Q: The target is a PAS domain-containing protein from an unclassified Rhizobium, possibly a single domain of it: MSMSNTNFAAILKGMPQPYLVLDTDLMIVGASDAYLALTDRSLADIVGQNILVAFPENPDAEGTVEQGPLEVSLRHVIETGKPHEMAVIQYDIPQPGGRFTQKFWTPVHTPVLGDDGEIEYIIQNPMDVTESVLKAKEADAVFA

The starting nanobody, numbered sequentially along its chain, is: EVQLVESGGGLVQAGGSLRLSCVASGIDLDDRALAWYRQPPGNERDWVATIYKTSSNVADSVKGRFTVSRDNAKNTLYLQMNSLEPEDTATYYCWDYESRIWGQGTLVTVSS

Predicted structure:
């Protein structure tokens, strides 16, 4: 067994893209600073929690976007060992006091394999597409 | 098929406690993410608490005062509310993440 001198925790933290790292029970094990800023959370508040518990849904969001696909996508990656790109979903960010900020995303989930070839982690890379979605909605409403 | 029925609301003095219950039918709570939300008069619904398997979390505004739990044998979700404040006045709803079904709500009124 060799030990690494590389500080991968600091590397993850400093990555310029928003990344969340989950284990196969969907427990949060780490995140980049970009992810924490994007979701307005601190690592101490979310590490060790299940992602569905740490990031509650806004149930009053428009019903045309499937609200449950996040868990389905994550379990699909676990089952297949292959990355999964989600379609645009609405996943509002919870705020202090229980309010939500409207957000739209195109998340990518990527498996991380251990030395034995078994899945050990999933990396979530959410891309915020809120501005694009809202601009499209405003254009439709003005010209309708 | 899926039904959620909240109970346990009422009028309580500030500093008091209430325990809300949400009895489920048509689903088995064992593998479900379940939540409590509340709607203060004239406002949108706010998230209060979520429980899934061994994980639970509550909103910052109620941390240390509210606890979410469940009893799978009774198919019931609970919200224990302690140290109640007038700003906790709301209709409280339970909600199932998968079916997206709401209960009818139970009113909690906290007087000063």

A: All structures and outcomes here are computed by a structural model, so the effects are likely but unverified by measurement.

Q: The binder's Tyr52, in CDR2, rests against the target's Asn50 and Leu52 and hydrogen-bonds to its Glu71 and Arg75. How does Tyr52Leu change affinity?

A: It probably lowers it. The model cannot place this variant reliably. Leucine has no hydroxyl, and the starting design may depend on those hydrogen bonds.

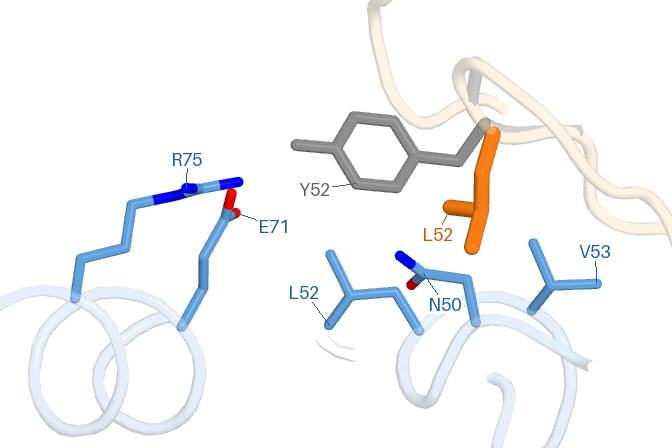
Tyr52Leu overlaid on the earlier pose near target Asn50, Leu52, Glu71 and Arg75, with the old side chain gray, the new one orange and target residues blue. The close-ups each come from a single predicted structure, whose polar contacts are dashed; the description keeps to bonds found in a majority of the models.

Q: Leu34, in the binder's CDR1, has no consistent contact with the target. If we swap in Leu34Met, does the binder hold on any differently?

A: Not really; predicted binding is about the same. Methionine makes no lasting contact either, which likely explains it.

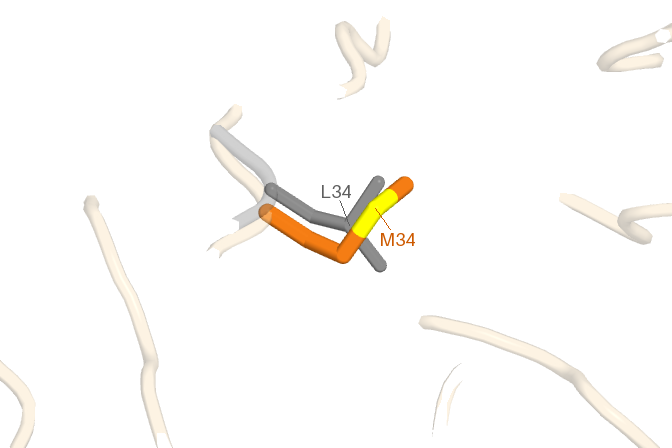
Leu34Met, with no target residue near enough to draw.

Q: The binder's Thr50, in CDR2, leans on the target's Val53. Quick sanity check on Thr50Asp: gain, loss, or wash?

A: A predicted loss, with no dependable pose. A charge beside hydrophobic valine probably gives up water without finding a partner. The starting design remains the running best.

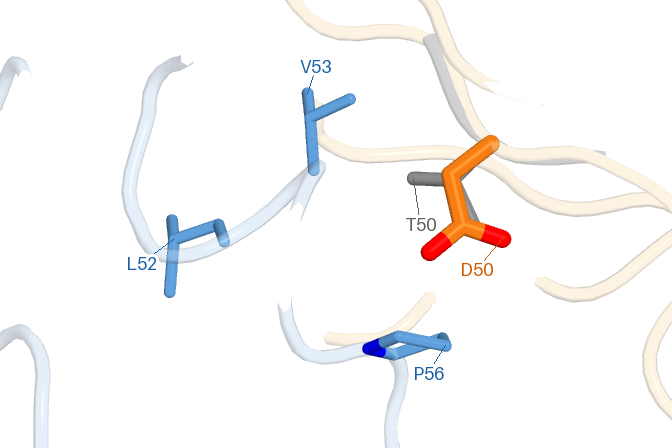
Thr50Asp overlaid on the earlier pose near target Leu52, Val53 and Pro56.

Q: Tyr97, in the binder's CDR3, lies against the target's Glu57 and hydrogen-bonds to its backbone. What does Tyr97Arg do to affinity?

A: It probably raises it greatly. Arginine forms salt bridges with the target's Glu57 and Glu71, hydrogen-bonds to its Tyr91, and lies along its Leu52 and Glu57. A long, positive side chain seems well matched to these acidic neighbours. This becomes the running best.

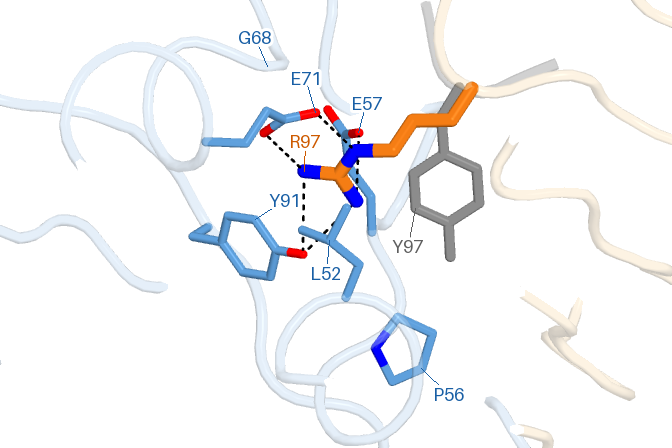
Tyr97Arg among target Leu52, Glu57, Glu71 and Tyr91.

Q: The binder's Ser55, in CDR2, touches the target's Asn50 and Val53 and hydrogen-bonds to the Asn50 backbone. Does Ser55Val alter the grip?

A: Yes, it is predicted to loosen. Valine meets the target's Met27 and Val53 but cannot keep the hydrogen bond, and the binder's Asn57 loses the target's Gln49. The greasy contact apparently fails to repay the polar ones.

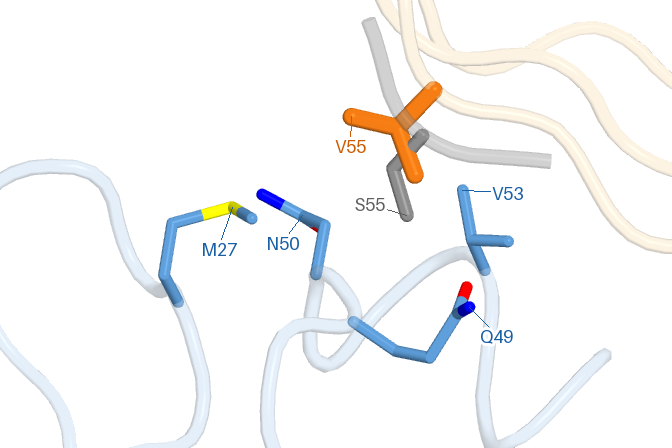
Ser55Val near target Met27, Gln49, Asn50 and Val53.

Q: The binder's Arg97 pairs with the target's Glu57 and Glu71. Is Arg97Leu a gain, a loss, or a wash?

A: A large predicted loss. Leucine only grazes the target's Leu52. The salt bridges and the hydrogen bond to target Tyr91 vanish, suggesting that hydrophobic bulk cannot replace charge and reach.

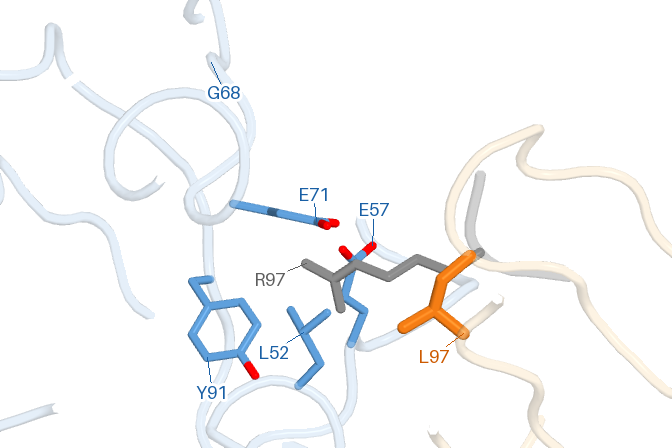
Arg97Leu among target Leu52, Glu57, Glu71 and Tyr91.

Q: The binder's Asn57, in CDR2, touches and hydrogen-bonds to the target's Gln49. How does Asn57Tyr affect affinity?

A: It probably lowers it. Tyrosine hydrogen-bonds to the target's Arg41 and covers its Gln49, Val53 and Ala54. However, the Gln49 hydrogen bond goes, and the binder's Ser55 and Arg97 lose some packing, so the ring may unsettle the surrounding fit.

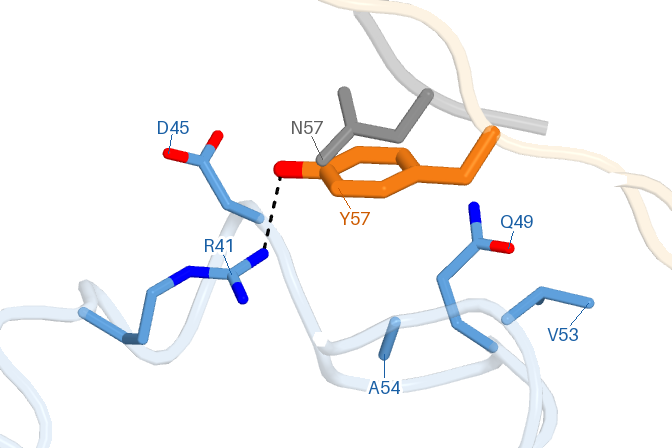
Asn57Tyr near target Arg41, Gln49, Val53 and Ala54.

Q: With Arg97Val replacing the binder's link to target Glu57 and Glu71, does it hold on any differently?

A: Yes, it is expected to hold far less well. Valine just brushes the target's Glu57 and, like leucine, seems too short and nonpolar for this spot.

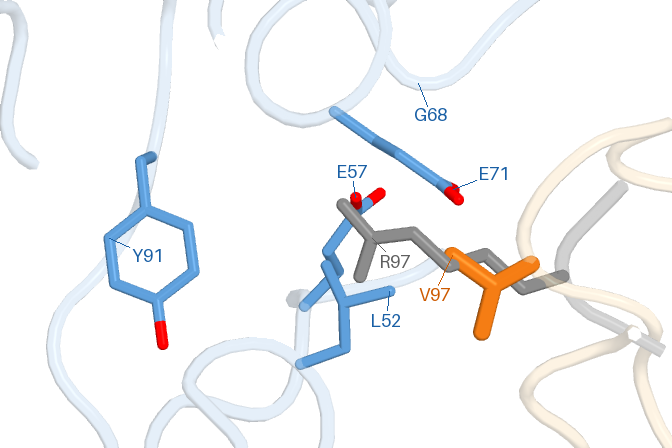
Arg97Val among target Leu52, Glu57, Glu71 and Tyr91.

Q: The binder still has Ser55 against the target's Asn50 and Val53. Ser55Asp: gain, loss, or wash?

A: A predicted wash. Aspartate keeps the hydrogen bond to the target's Asn50 backbone, but the pose shifts. The binder's Asp31 gains a salt bridge with target Arg75, while its Asp46 loses one with target Arg99. These changes may cancel, and serine stays.

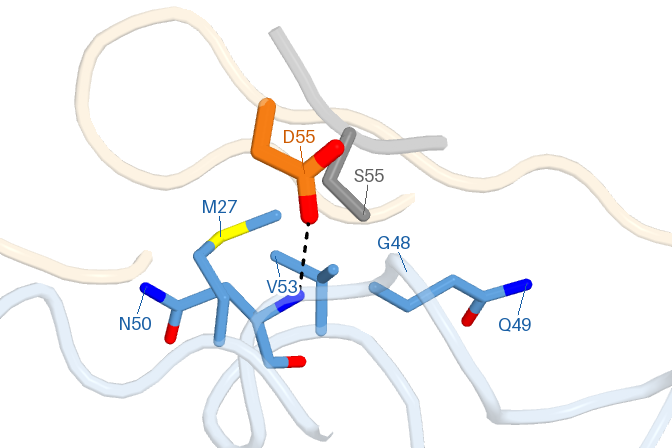
Ser55Asp near target Gln49, Asn50 and Val53.

Q: In the running best, the binder's Tyr52 rests on the target's Asn50 and Leu52. How does Tyr52Leu change affinity in this setting?

A: It probably raises it, and this becomes the running best. Leucine keeps contact with the target's Asn50. With the binder's Arg97 engaging target Glu71, tyrosine had already lost its hydrogen bonds, which may be why it is now dispensable. The contacts do not explain the gain itself: the binder's Ser55 loses packing on target Asn50, and its Asn57 loses the hydrogen bond to target Gln49.

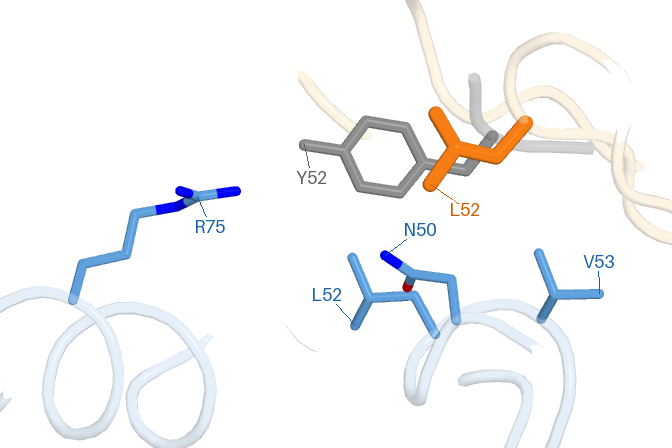
Tyr52Leu near target Asn50, Leu52, Val53 and Arg75.

Q: Ser56, in the binder's CDR2, skims the target's Gln49 and Val53. If we swap in Ser56Ile, is the hold any different?

A: Not really, by the prediction. A backbone hydrogen bond to target Gln49 appears, and the binder's Asn57 bonds to the backbone of target Ala54. The isoleucine side chain itself seems to add little, and serine stays.

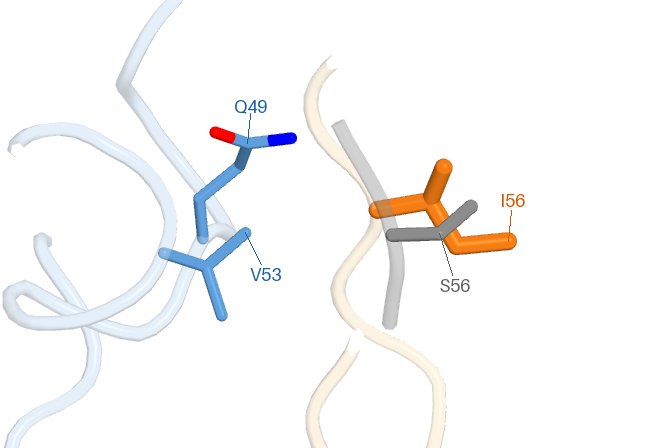
Ser56Ile beside target Gln49 and Val53.

Q: Arg100, in the binder's CDR3, forms a salt bridge with the target's Glu57. Quick check on Arg100Phe: gain, loss, or wash?

A: A large predicted loss, and the model finds no convincing pose. Phenylalanine cannot pair with glutamate, so this positive charge probably matters too.

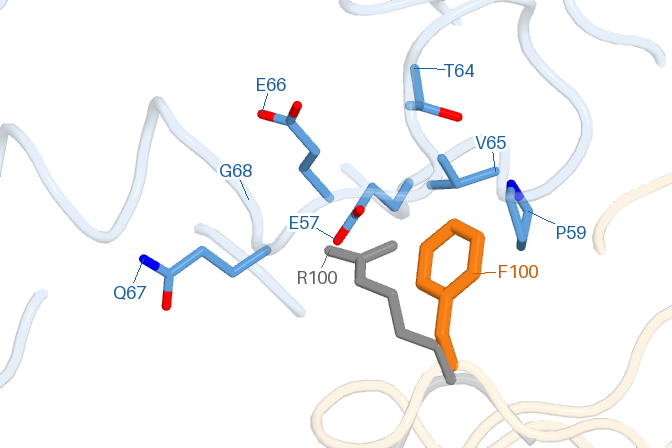
Arg100Phe overlaid on the earlier pose near target Glu57, Pro59 and Gln67.

Q: The binder's Arg97 still touches the target's Leu52 and pairs with its Glu57 and Glu71. What does Arg97Thr do to affinity?

A: It probably lowers it sharply, leaving the pose uncertain. Threonine is polar but short and neutral, so a hydroxyl alone appears insufficient here.

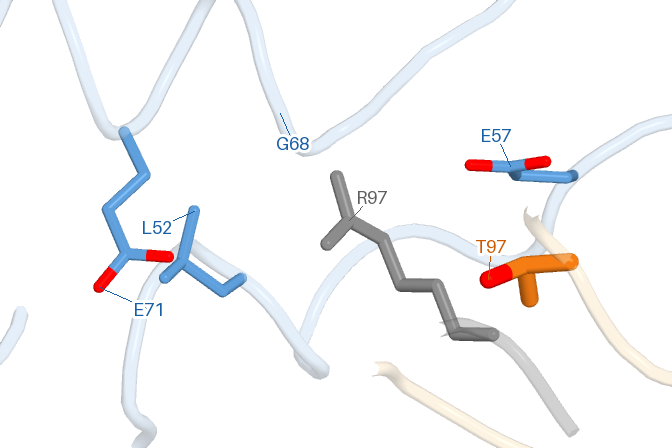
Arg97Thr near target Leu52, Glu57 and Glu71.

Q: The binder's Ser55 now rests only on the target's Val53. Does Ser55Arg change how it holds on?

A: Yes, the predicted hold is much weaker, with no trustworthy pose. Arginine may be too large for a position that accepts serine or aspartate, though no contacts are available to confirm that.

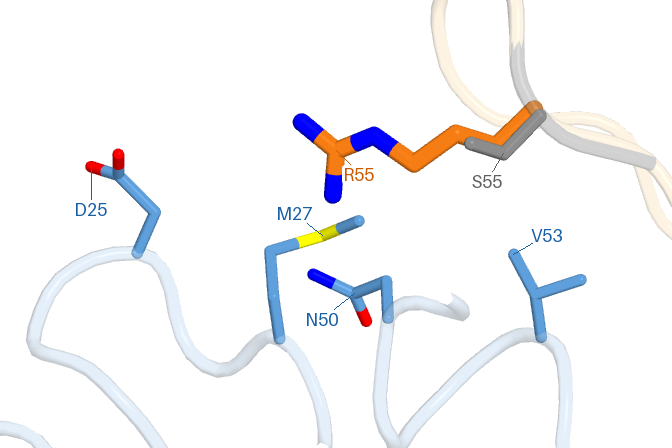
Ser55Arg overlaid on the earlier pose near target Asp25, Met27, Asn50 and Val53.

Q: Ala59, at the end of the binder's CDR2, lightly touches the target's loop at Pro96, Gly97 and Gly98. Ala59Gly: gain, loss, or wash?

A: A predicted wash. Glycine still grazes target Pro96, though the binder's Trp95 loses contact with target Glu57. The methyl group seems to contribute little, and alanine stays.

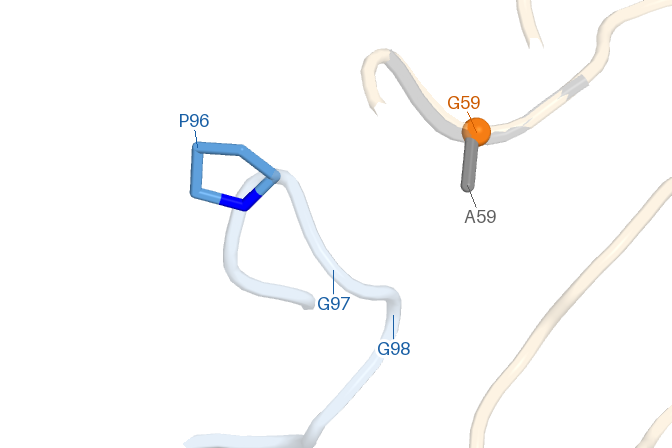
Ala59Gly beside target Pro96, Gly97 and Gly98.

Q: With the binder's Ala59 just reaching that same loop, how does Ala59Tyr change affinity?

A: It probably lowers it greatly. Tyrosine presses on the target's Pro96, Gly97 and Gly98, but the binder's Asp60 and Ser61 lose their backbone hydrogen bonds with Pro96. The ring likely wedges the backbones apart.

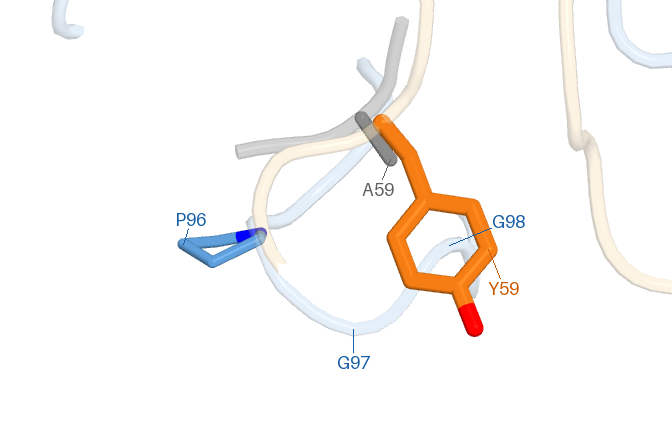
Ala59Tyr beside target Pro96, Gly97 and Gly98.

Q: Which design comes out best overall?

A: The one carrying Tyr97Arg and Tyr52Leu, which has a confidently modelled interface and is predicted to bind far better than the start: EVQLVESGGGLVQAGGSLRLSCVASGIDLDDRALAWYRQPPGNERDWVATILKTSSNVADSVKGRFTVSRDNAKNTLYLQMNSLEPEDTATYYCWDRESRIWGQGTLVTVSS

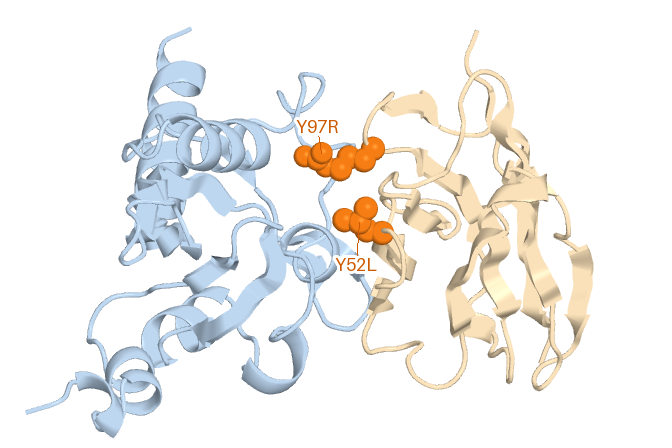
The final complex, with the target pale blue, the binder pale orange and the side chains that differ from the start as orange spheres.

Q: What does this target want from a binder?

A: Above all, the predictions favor long, positive side chains in CDR3: Arg97 reaching the target's Glu57 and Glu71, and Arg100 also pairing with Glu57. Every neutral replacement tried for either arginine is heavily penalized.

In CDR2, they favor modest side chains around the target's Asn50 and Val53: threonine at binder position 50, serine or aspartate at 55, and asparagine at 57. Leucine is preferred at 52, but only with Arg97 in place. Position 59 is best kept small, leaving room for backbone pairing with target Pro96.

Other modelled contacts go untested by substitution. The binder's Tyr37, Trp47, Trp95 and Trp102 together cover the target's Pro56, Pro59, Pro94 and Phe100, while its Arg45 and Asp46 pair with target Asp60 and Arg99, respectively.

The predictions argue against aspartate at binder position 50, valine or arginine at 55, and tyrosine at 57 or 59, where extra contact appears to come at the expense of the neighbouring fit.